The target was the bacterial large ribosomal subunit protein bL17: MKHQKNFKRLNMAGPLRMAVLRNQVISLIMNGSLTTTKARAKEARRFAERLVTLARGGNEMTLRRRAKALLPYKEEALVKLFKEIAPRYIERPGGYTRVLLLGRRMSDTAEMARIEWV

The starting binder was an antibody Fv: VH: QVQLQQSGPRLVRPSQTLSLTCAISGDSVSSSNNIWSWIRQSPSRGLEWLGRTIYYGTWYNDYAVSVKSRITVNPDTSRNQFTLQLNSVTPEDTALYYCARIRRIGGKSQQGFDYWGQGTLVTVSS VL: QSALTQPASVSGSPGQSITISCTGTSSDVGSMNYASWYQQHPDKAPKVLLYEVSKRPSGVSSRFSGSKSGNTASLTISGLQAEDQADYHCSSLQSPSIRVFGGGTKLTVL

Folding the sequences together gives this model.
Amino acid sequence: MKHQKNFKRLNMAGPLRMAVLRNQVISLIMNGSLTTTKARAKEARRFAERLVTLARGGNEMTLRRRAKALLPYKEEALVKLFKEIAPRYIERPGGYTRVLLLGRRMSDTAEMARIEWV
Amino acid sequence: QVQLQQSGPRLVRPSQTLSLTCAISGDSVSSSNNIWSWIRQSPSRGLEWLGRTIYYGTWYNDYAVSVKSRITVNPDTSRNQFTLQLNSVTPEDTALYYCARIRRIGGKSQQGFDYWGQGTLVTVSS
Amino acid sequence: QSALTQPASVSGSPGQSITISCTGTSSDVGSMNYASWYQQHPDKAPKVLLYEVSKRPSGVSSRFSGSKSGNTASLTISGLQAEDQADYHCSSLQSPSIRVFGGGTKLTVL
Repeated sequence: MKHQKNFKRLNMAGPLRMAVLRNQVISLIMNGSLTTTKARAKEARRFAERLVTLARGGNEMTLRRRAKALLPYKEEALVKLFKEIAPRYIERPGGYTRVLLLGRRMSDTAEMARIEWV
Repeated sequence: QVQLQQSGPRLVRPSQTLSLTCAISGDSVSSSNNIWSWIRQSPSRGLEWLGRTIYYGTWYNDYAVSVKSRITVNPDTSRNQFTLQLNSVTPEDTALYYCARIRRIGGKSQQGFDYWGQGTLVTVSS
Repeated sequence: QSALTQPASVSGSPGQSITISCTGTSSDVGSMNYASWYQQHPDKAPKVLLYEVSKRPSGVSSRFSGSKSGNTASLTISGLQAEDQADYHCSSLQSPSIRVFGGGTKLTVL
């Protein structure tokens, strides 16, 4: 049940879910914040924090390659991740983002949130 | 193993610049695993973190708000040391000054200030 | 003022346990997750006892333990001994790259 639910969610989100997630994380990196649904903000948080944990290990070719594999099609975002974002969190081993609840969107009543760097 | 050896003057006059050096043995100042910090101690304020430098592809510095306009921390890779420069000192800058290291393990976690210099008592007085 | 509040002094008798608190007021979420503790004897540099709330470096006695609840970190010293008489300092992050110390706690062993 719970294991199947989590496994199903990961599998069902395949290439399309990954593409959406990557675009959201690129937007967070490039713009400093992202407004989206609460569920998507929490998902983007997990992925973005994985990237920061990787990048704060060092601005090295091996780590850049691994980050590019996770976020392959926006070099400008990778540059910003390694040169601007990750250095802020060298002393902080996690919790690099916060999710702020914004209430419901008028058009479709979706619960909205903003994710931003701490 | 790792040692931090401090040097610098013990008496500085008001309005002058306080300069202290922390020489490192058993480690490298440019190691991306470590954070190099200055901390001072006085009876009235206790321990006070002043600032730090770290090498992460280039040098990054952060300073306490209370001294940010007057402080510089300078790494020197050729001598394997880092320095504190505090401008425009007043008698309130009289303190025991320490350099200290935070070690990053694999770049992911920190072990607190694990090595400290021996301390340098600096008096700011006419 | 320090962003971390510690009691100015605590005391205990040999063999007892004592606890020293360190309370943050930072708006930074989770900053107390990086709390560290230092023991300082007179005329000596501080020595790290704990980091990341409860992790103990090699060579530090298991009599020193740490915990966190909300924005308060705690150092507990069990089996109090005369050589534990010292000043104790907590430290944590005030922001992602700025550290702070508490005001310090003088422990007297009675």

The site comprised target residues A55 to N59, F82, K83, A86 to G95, and V118, spread over helices and loops. It offered nonpolar surface at P87 and I90, followed by the opposite charges of E91 and R92. Numbering is sequential along each chain and follows no antibody scheme. All structures and binding effects described here were computed rather than measured. Each step modified the reference, the best design up to that point, initially the starting binder.

## Step 1: Heavy-chain 60 and light-chain 96

With Y to F at heavy-chain position 60 and P to W at light-chain position 96, the complex was predicted to be far less tight than the reference. Heavy-chain Y60 had hydrogen-bonded to the target K83 backbone and rested on target P87, while light-chain P96 lay against target Y89 and V118. The variant could not be placed reliably. The missing hydroxyl, the bulky tryptophan or both may have been responsible.

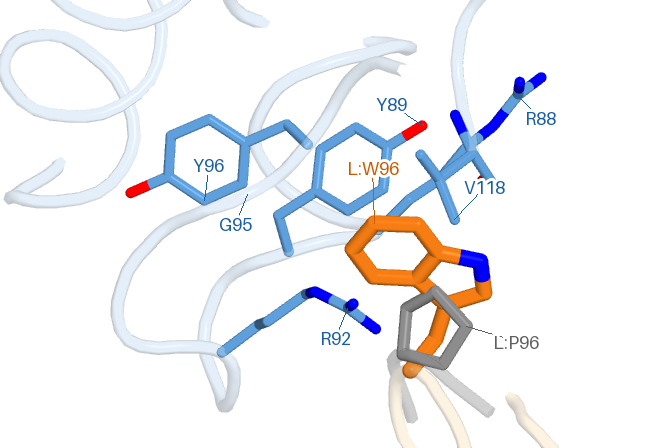
P to W at light-chain position 96, with the old side chain gray, the new one orange, and target R88, Y89, R92, G95, Y96 and V118 blue. Here and below, any dashes link polar atoms that lie close in one sampled model; the text counts only contacts that most of the models share.

## Step 2: Heavy-chain 108

Under K to I at heavy-chain position 108, predicted affinity moved downward. This CDR-H3 lysine had only grazed target R56 and P93, and the variant's binding geometry was uncertain, so the contacts did not explain the loss.

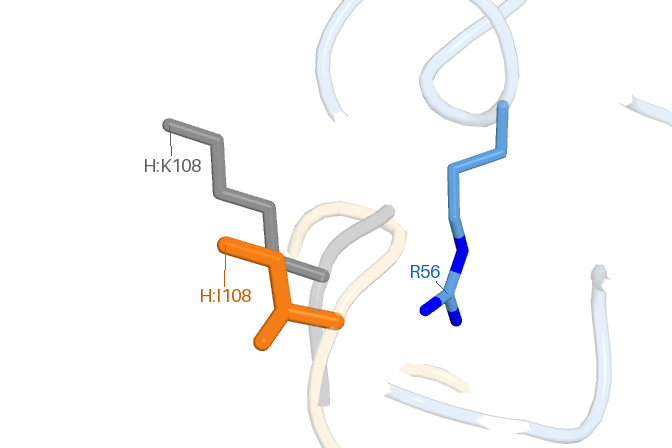
K to I at heavy-chain position 108, with target R56.

## Step 3: Heavy-chain 110 and light-chain 96

The binder with Q to Y at heavy-chain position 110 and P to V at light-chain position 96 was a weaker predicted hit than the reference. Heavy-chain Q110 had hydrogen-bonded to the backbone of target I90 and E91. No dependable arrangement emerged for the variant. Tyrosine may have broken those bonds, or valine may have loosened CDR-L3 beside target Y89 and V118.

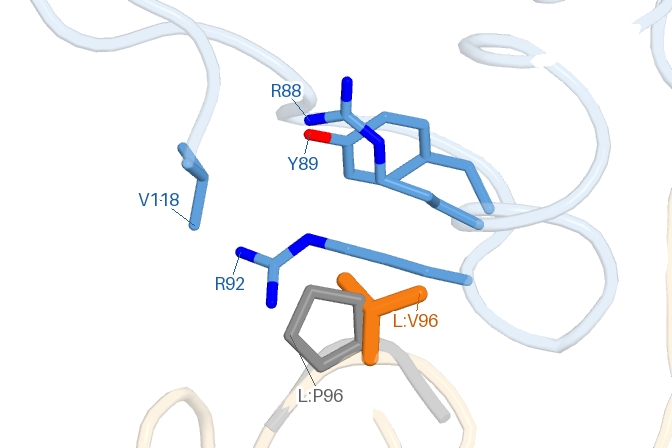
P to V at light-chain position 96, laid onto the earlier design's pose, with target R88, Y89, R92 and V118.

## Step 4: Tyrosine at light-chain 99

With R to Y at light-chain position 99, the modelled complex held less tightly than the reference. This CDR-L3 arginine had formed a salt bridge with target E91. Where the tyrosine sat remained unclear, but a neutral ring could not supply that charge pairing.

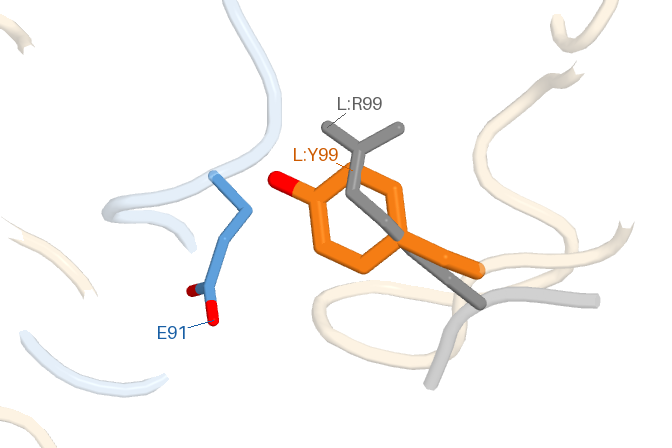
R to Y at light-chain position 99, with target E91.

## Step 5: Alanine at light-chain 99

Under R to A at light-chain position 99, computed affinity fell far below the reference, and the model gave no trustworthy placement. Alanine removed both the charge facing target E91 and most of the side chain, which may explain the size of the loss.

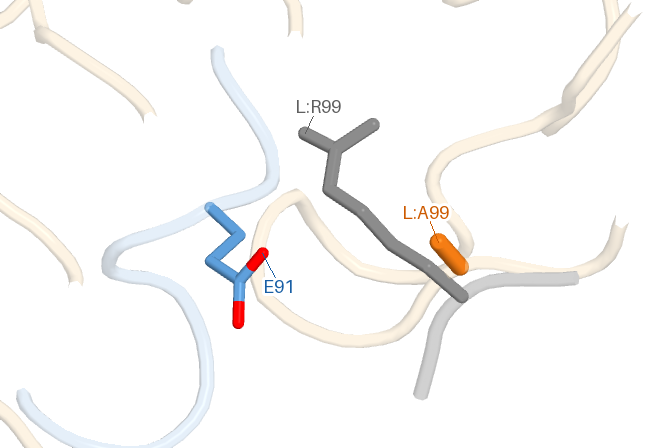
R to A at light-chain position 99, laid onto the earlier design's pose, with target E91.

## Step 6: Proline at light-chain 99

The binder with R to P at light-chain position 99 was predicted to be a weaker hit than the reference. Its contacts could not be assigned. Three very different neutral side chains had now fared worse than arginine, suggesting a shared cause in the lost salt bridge to target E91.

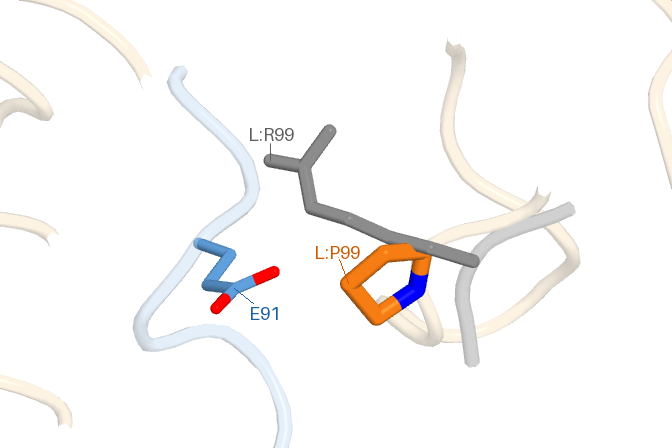
R to P at light-chain position 99, with target E91.

## Step 7: Light-chain 30 and 97

With G to E at light-chain position 30 and S to T at light-chain position 97, the complex was predicted to be tighter than the reference. Both original residues had made only marginal contact. The glutamate in CDR-L1 formed a salt bridge with target R92, already a partner of light-chain D28, and the threonine, larger by a methyl group, settled against target R88. Either could have supplied the gain, and both entered the new reference.

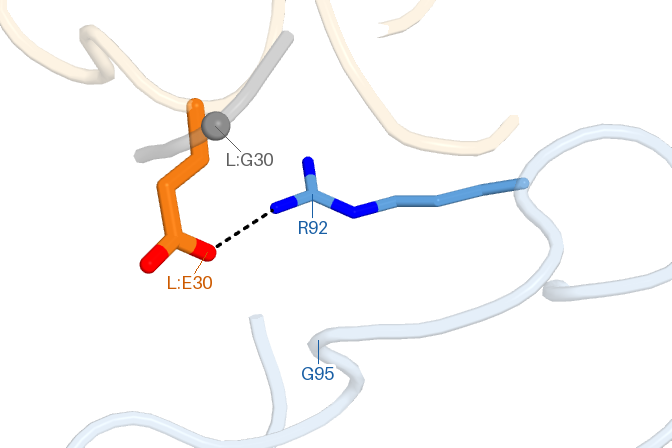
G to E at light-chain position 30, with target R92 and G95.

## Step 8: Phenylalanine at heavy-chain 56

Under Y to F at heavy-chain position 56, predicted affinity moved upward. This CDR-H2 residue lost its contact with target A55, including a backbone hydrogen bond, but kept target R56, G58, N59, P87 and I90 and added A86. A buried hydroxyl must repay the cost of leaving water, and this one perhaps had not. The replacement was carried forward.

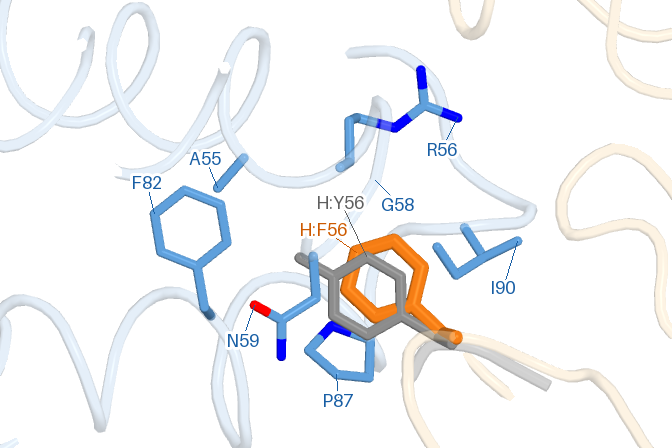
Y to F at heavy-chain position 56, with target A55, R56, G58, N59, P87 and I90.

## Step 9: Heavy-chain 60 and 102

The binder with Y to V at heavy-chain position 60 and I to L at heavy-chain position 102 was a weaker computed hit than the reference. Valine touched target P87 and I90 but lacked tyrosine's hydrogen bond to the target K83 backbone. Leucine leaned on target E91, which isoleucine had scarcely reached. The lost bond plausibly outweighed the added packing, although neither replacement was tested alone.

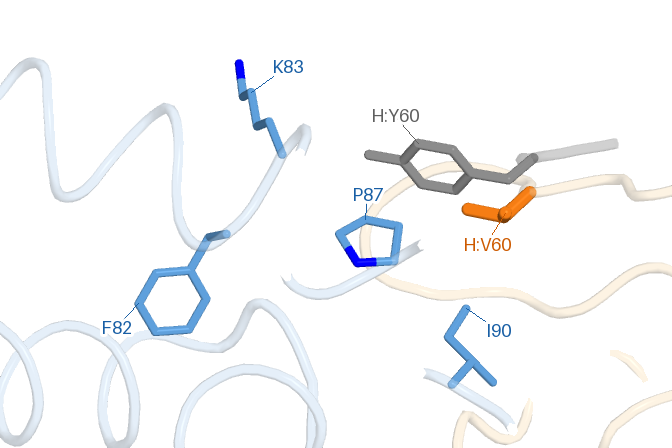
Y to V at heavy-chain position 60, with target F82, K83, P87 and I90.

## Step 10: Heavy-chain 104

With R to H at heavy-chain position 104, the modelled complex was about as tight as the reference. Histidine stayed against target I90 but lost arginine's hydrogen bonds to the backbone of target R56 and I90, and heavy-chain Q110 lost its packing against target E91. Removing a positive charge close to target R56 may have offset those costs. The reference kept arginine.

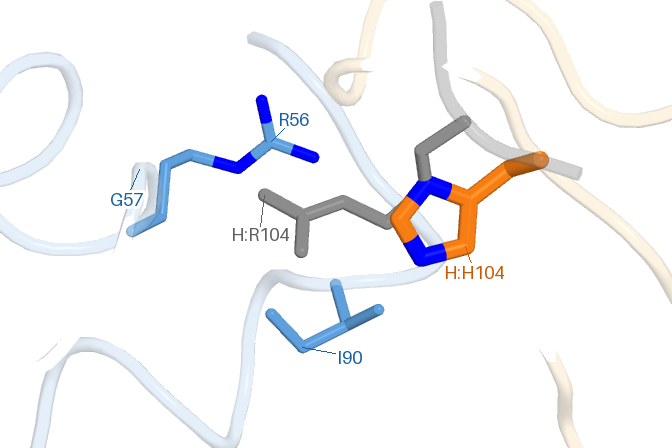
R to H at heavy-chain position 104, with target R56, G57 and I90.

## Step 11: Tryptophan at heavy-chain 56

Under F to W at heavy-chain position 56, expected affinity dropped below the reference. Tryptophan reached target G57 but gave up target N59 and A86. The larger ring apparently suited the shape of this surface less well.

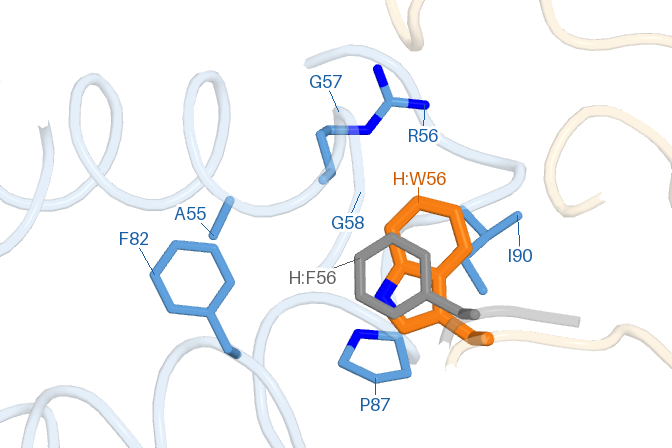
F to W at heavy-chain position 56, with target R56, G57, G58, P87 and I90.

## Step 12: Heavy-chain 52

The binder with R to E at heavy-chain position 52 was a far weaker predicted hit than the reference. This CDR-H2 arginine had formed a salt bridge with target E91. The variant's orientation was unresolved, but reversing the charge probably turned attraction into repulsion.

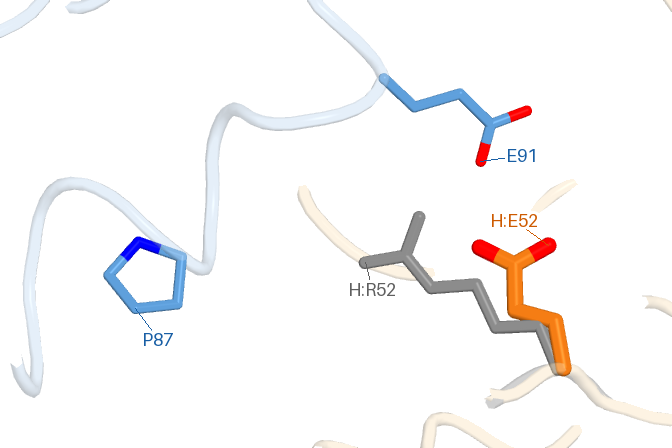
R to E at heavy-chain position 52, laid onto the earlier design's pose, with target P87 and E91.

## Step 13: Heavy-chain 54

With I to F at heavy-chain position 54, the complex was predicted to be far tighter than the reference. Isoleucine had contacted target I90, whereas phenylalanine spanned target P87 and I90. Elsewhere, light-chain P96 gained contact with target R88. Aromatic faces fit well against proline rings, so fuller coverage of this nonpolar patch was a likely cause. This variant became the reference.

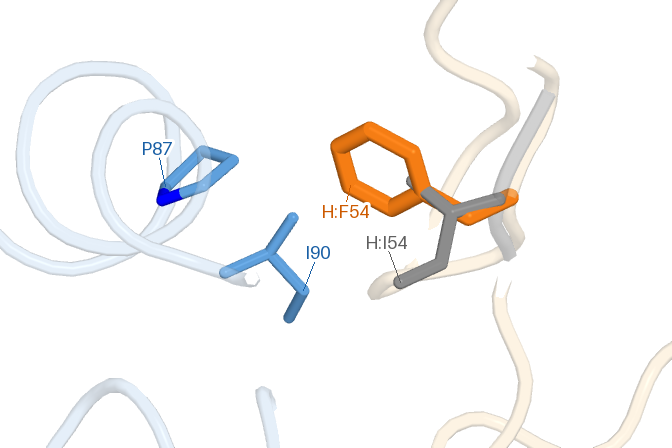
I to F at heavy-chain position 54, with target P87 and I90.

## Step 14: Heavy-chain 56 and 104

Under F to M at heavy-chain position 56 and R to D at heavy-chain position 104, computed affinity fell steeply, and no reliable bound structure emerged. Flexible methionine replaced a ring nestled among target R56, G58, N59, A86, P87 and I90. Aspartate removed the like charge near target R56, but could not donate arginine's hydrogen bond to that residue's backbone. Either loss may have contributed.

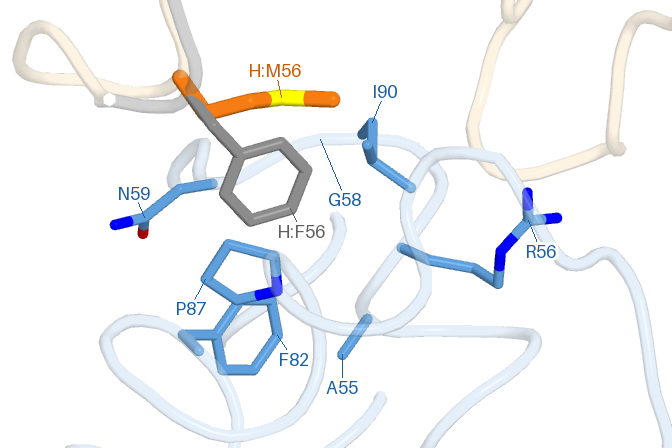
F to M at heavy-chain position 56, laid onto the earlier design's pose, with target R56, G58, N59, P87 and I90.

## Step 15: Light-chain 31

The binder with S to E at light-chain position 31 was predicted to be a hit comparable to the reference. Serine and glutamate alike only brushed target R92, suggesting that an opposite charge added little without close pairing. Serine was retained.

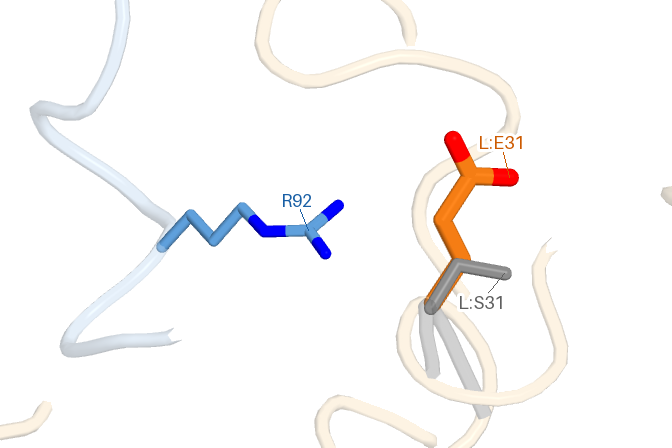
S to E at light-chain position 31, with target R92.

## What the predictions favored

The best design came from step 13 and was predicted to bind far better than the start. It carried heavy-chain F54 and F56 with light-chain E30 and T97: VH: QVQLQQSGPRLVRPSQTLSLTCAISGDSVSSSNNIWSWIRQSPSRGLEWLGRTFYFGTWYNDYAVSVKSRITVNPDTSRNQFTLQLNSVTPEDTALYYCARIRRIGGKSQQGFDYWGQGTLVTVSS VL: QSALTQPASVSGSPGQSITISCTGTSSDVESMNYASWYQQHPDKAPKVLLYEVSKRPSGVSSRFSGSKSGNTASLTISGLQAEDQADYHCSSLQSPTIRVFGGGTKLTVL

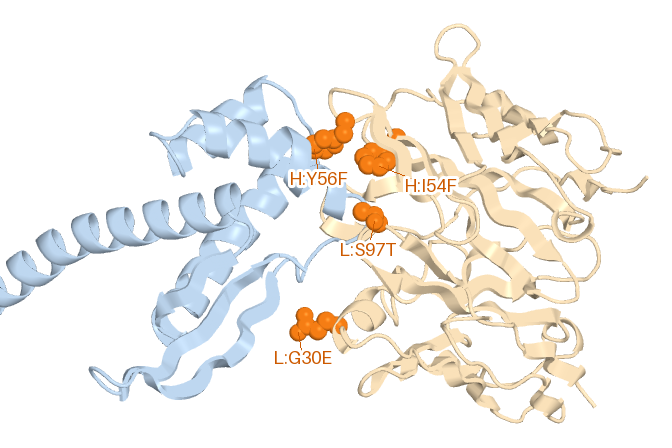
The whole final complex, with the target pale blue, the binder pale orange and side chains that differ from the start as orange spheres.

Over target P87 and I90, the predictions favored phenylalanine at heavy-chain positions 54 and 56. At target E91, they favored arginine at both heavy-chain 52 and light-chain 99.

Around this core, the best design retained hydrogen bonds to the target backbone from heavy-chain Y60, R104, G107 and Q110 and light-chain Y34, although histidine was tolerated at heavy-chain 104. Light-chain D28 paired with target R92, and light-chain P96 and T97 lay against target R88. Light-chain E30 and T97 were supported only as a pair, and the E30 salt bridge was not among the final modelled contacts.

The predictions argued against removing or reversing the positive charges facing target E91, against tryptophan at heavy-chain 56, and against isoleucine at heavy-chain 108. More tentatively, since the evidence came from paired replacements, they favored leaving heavy-chain Y60 and Q110 and light-chain P96 in place.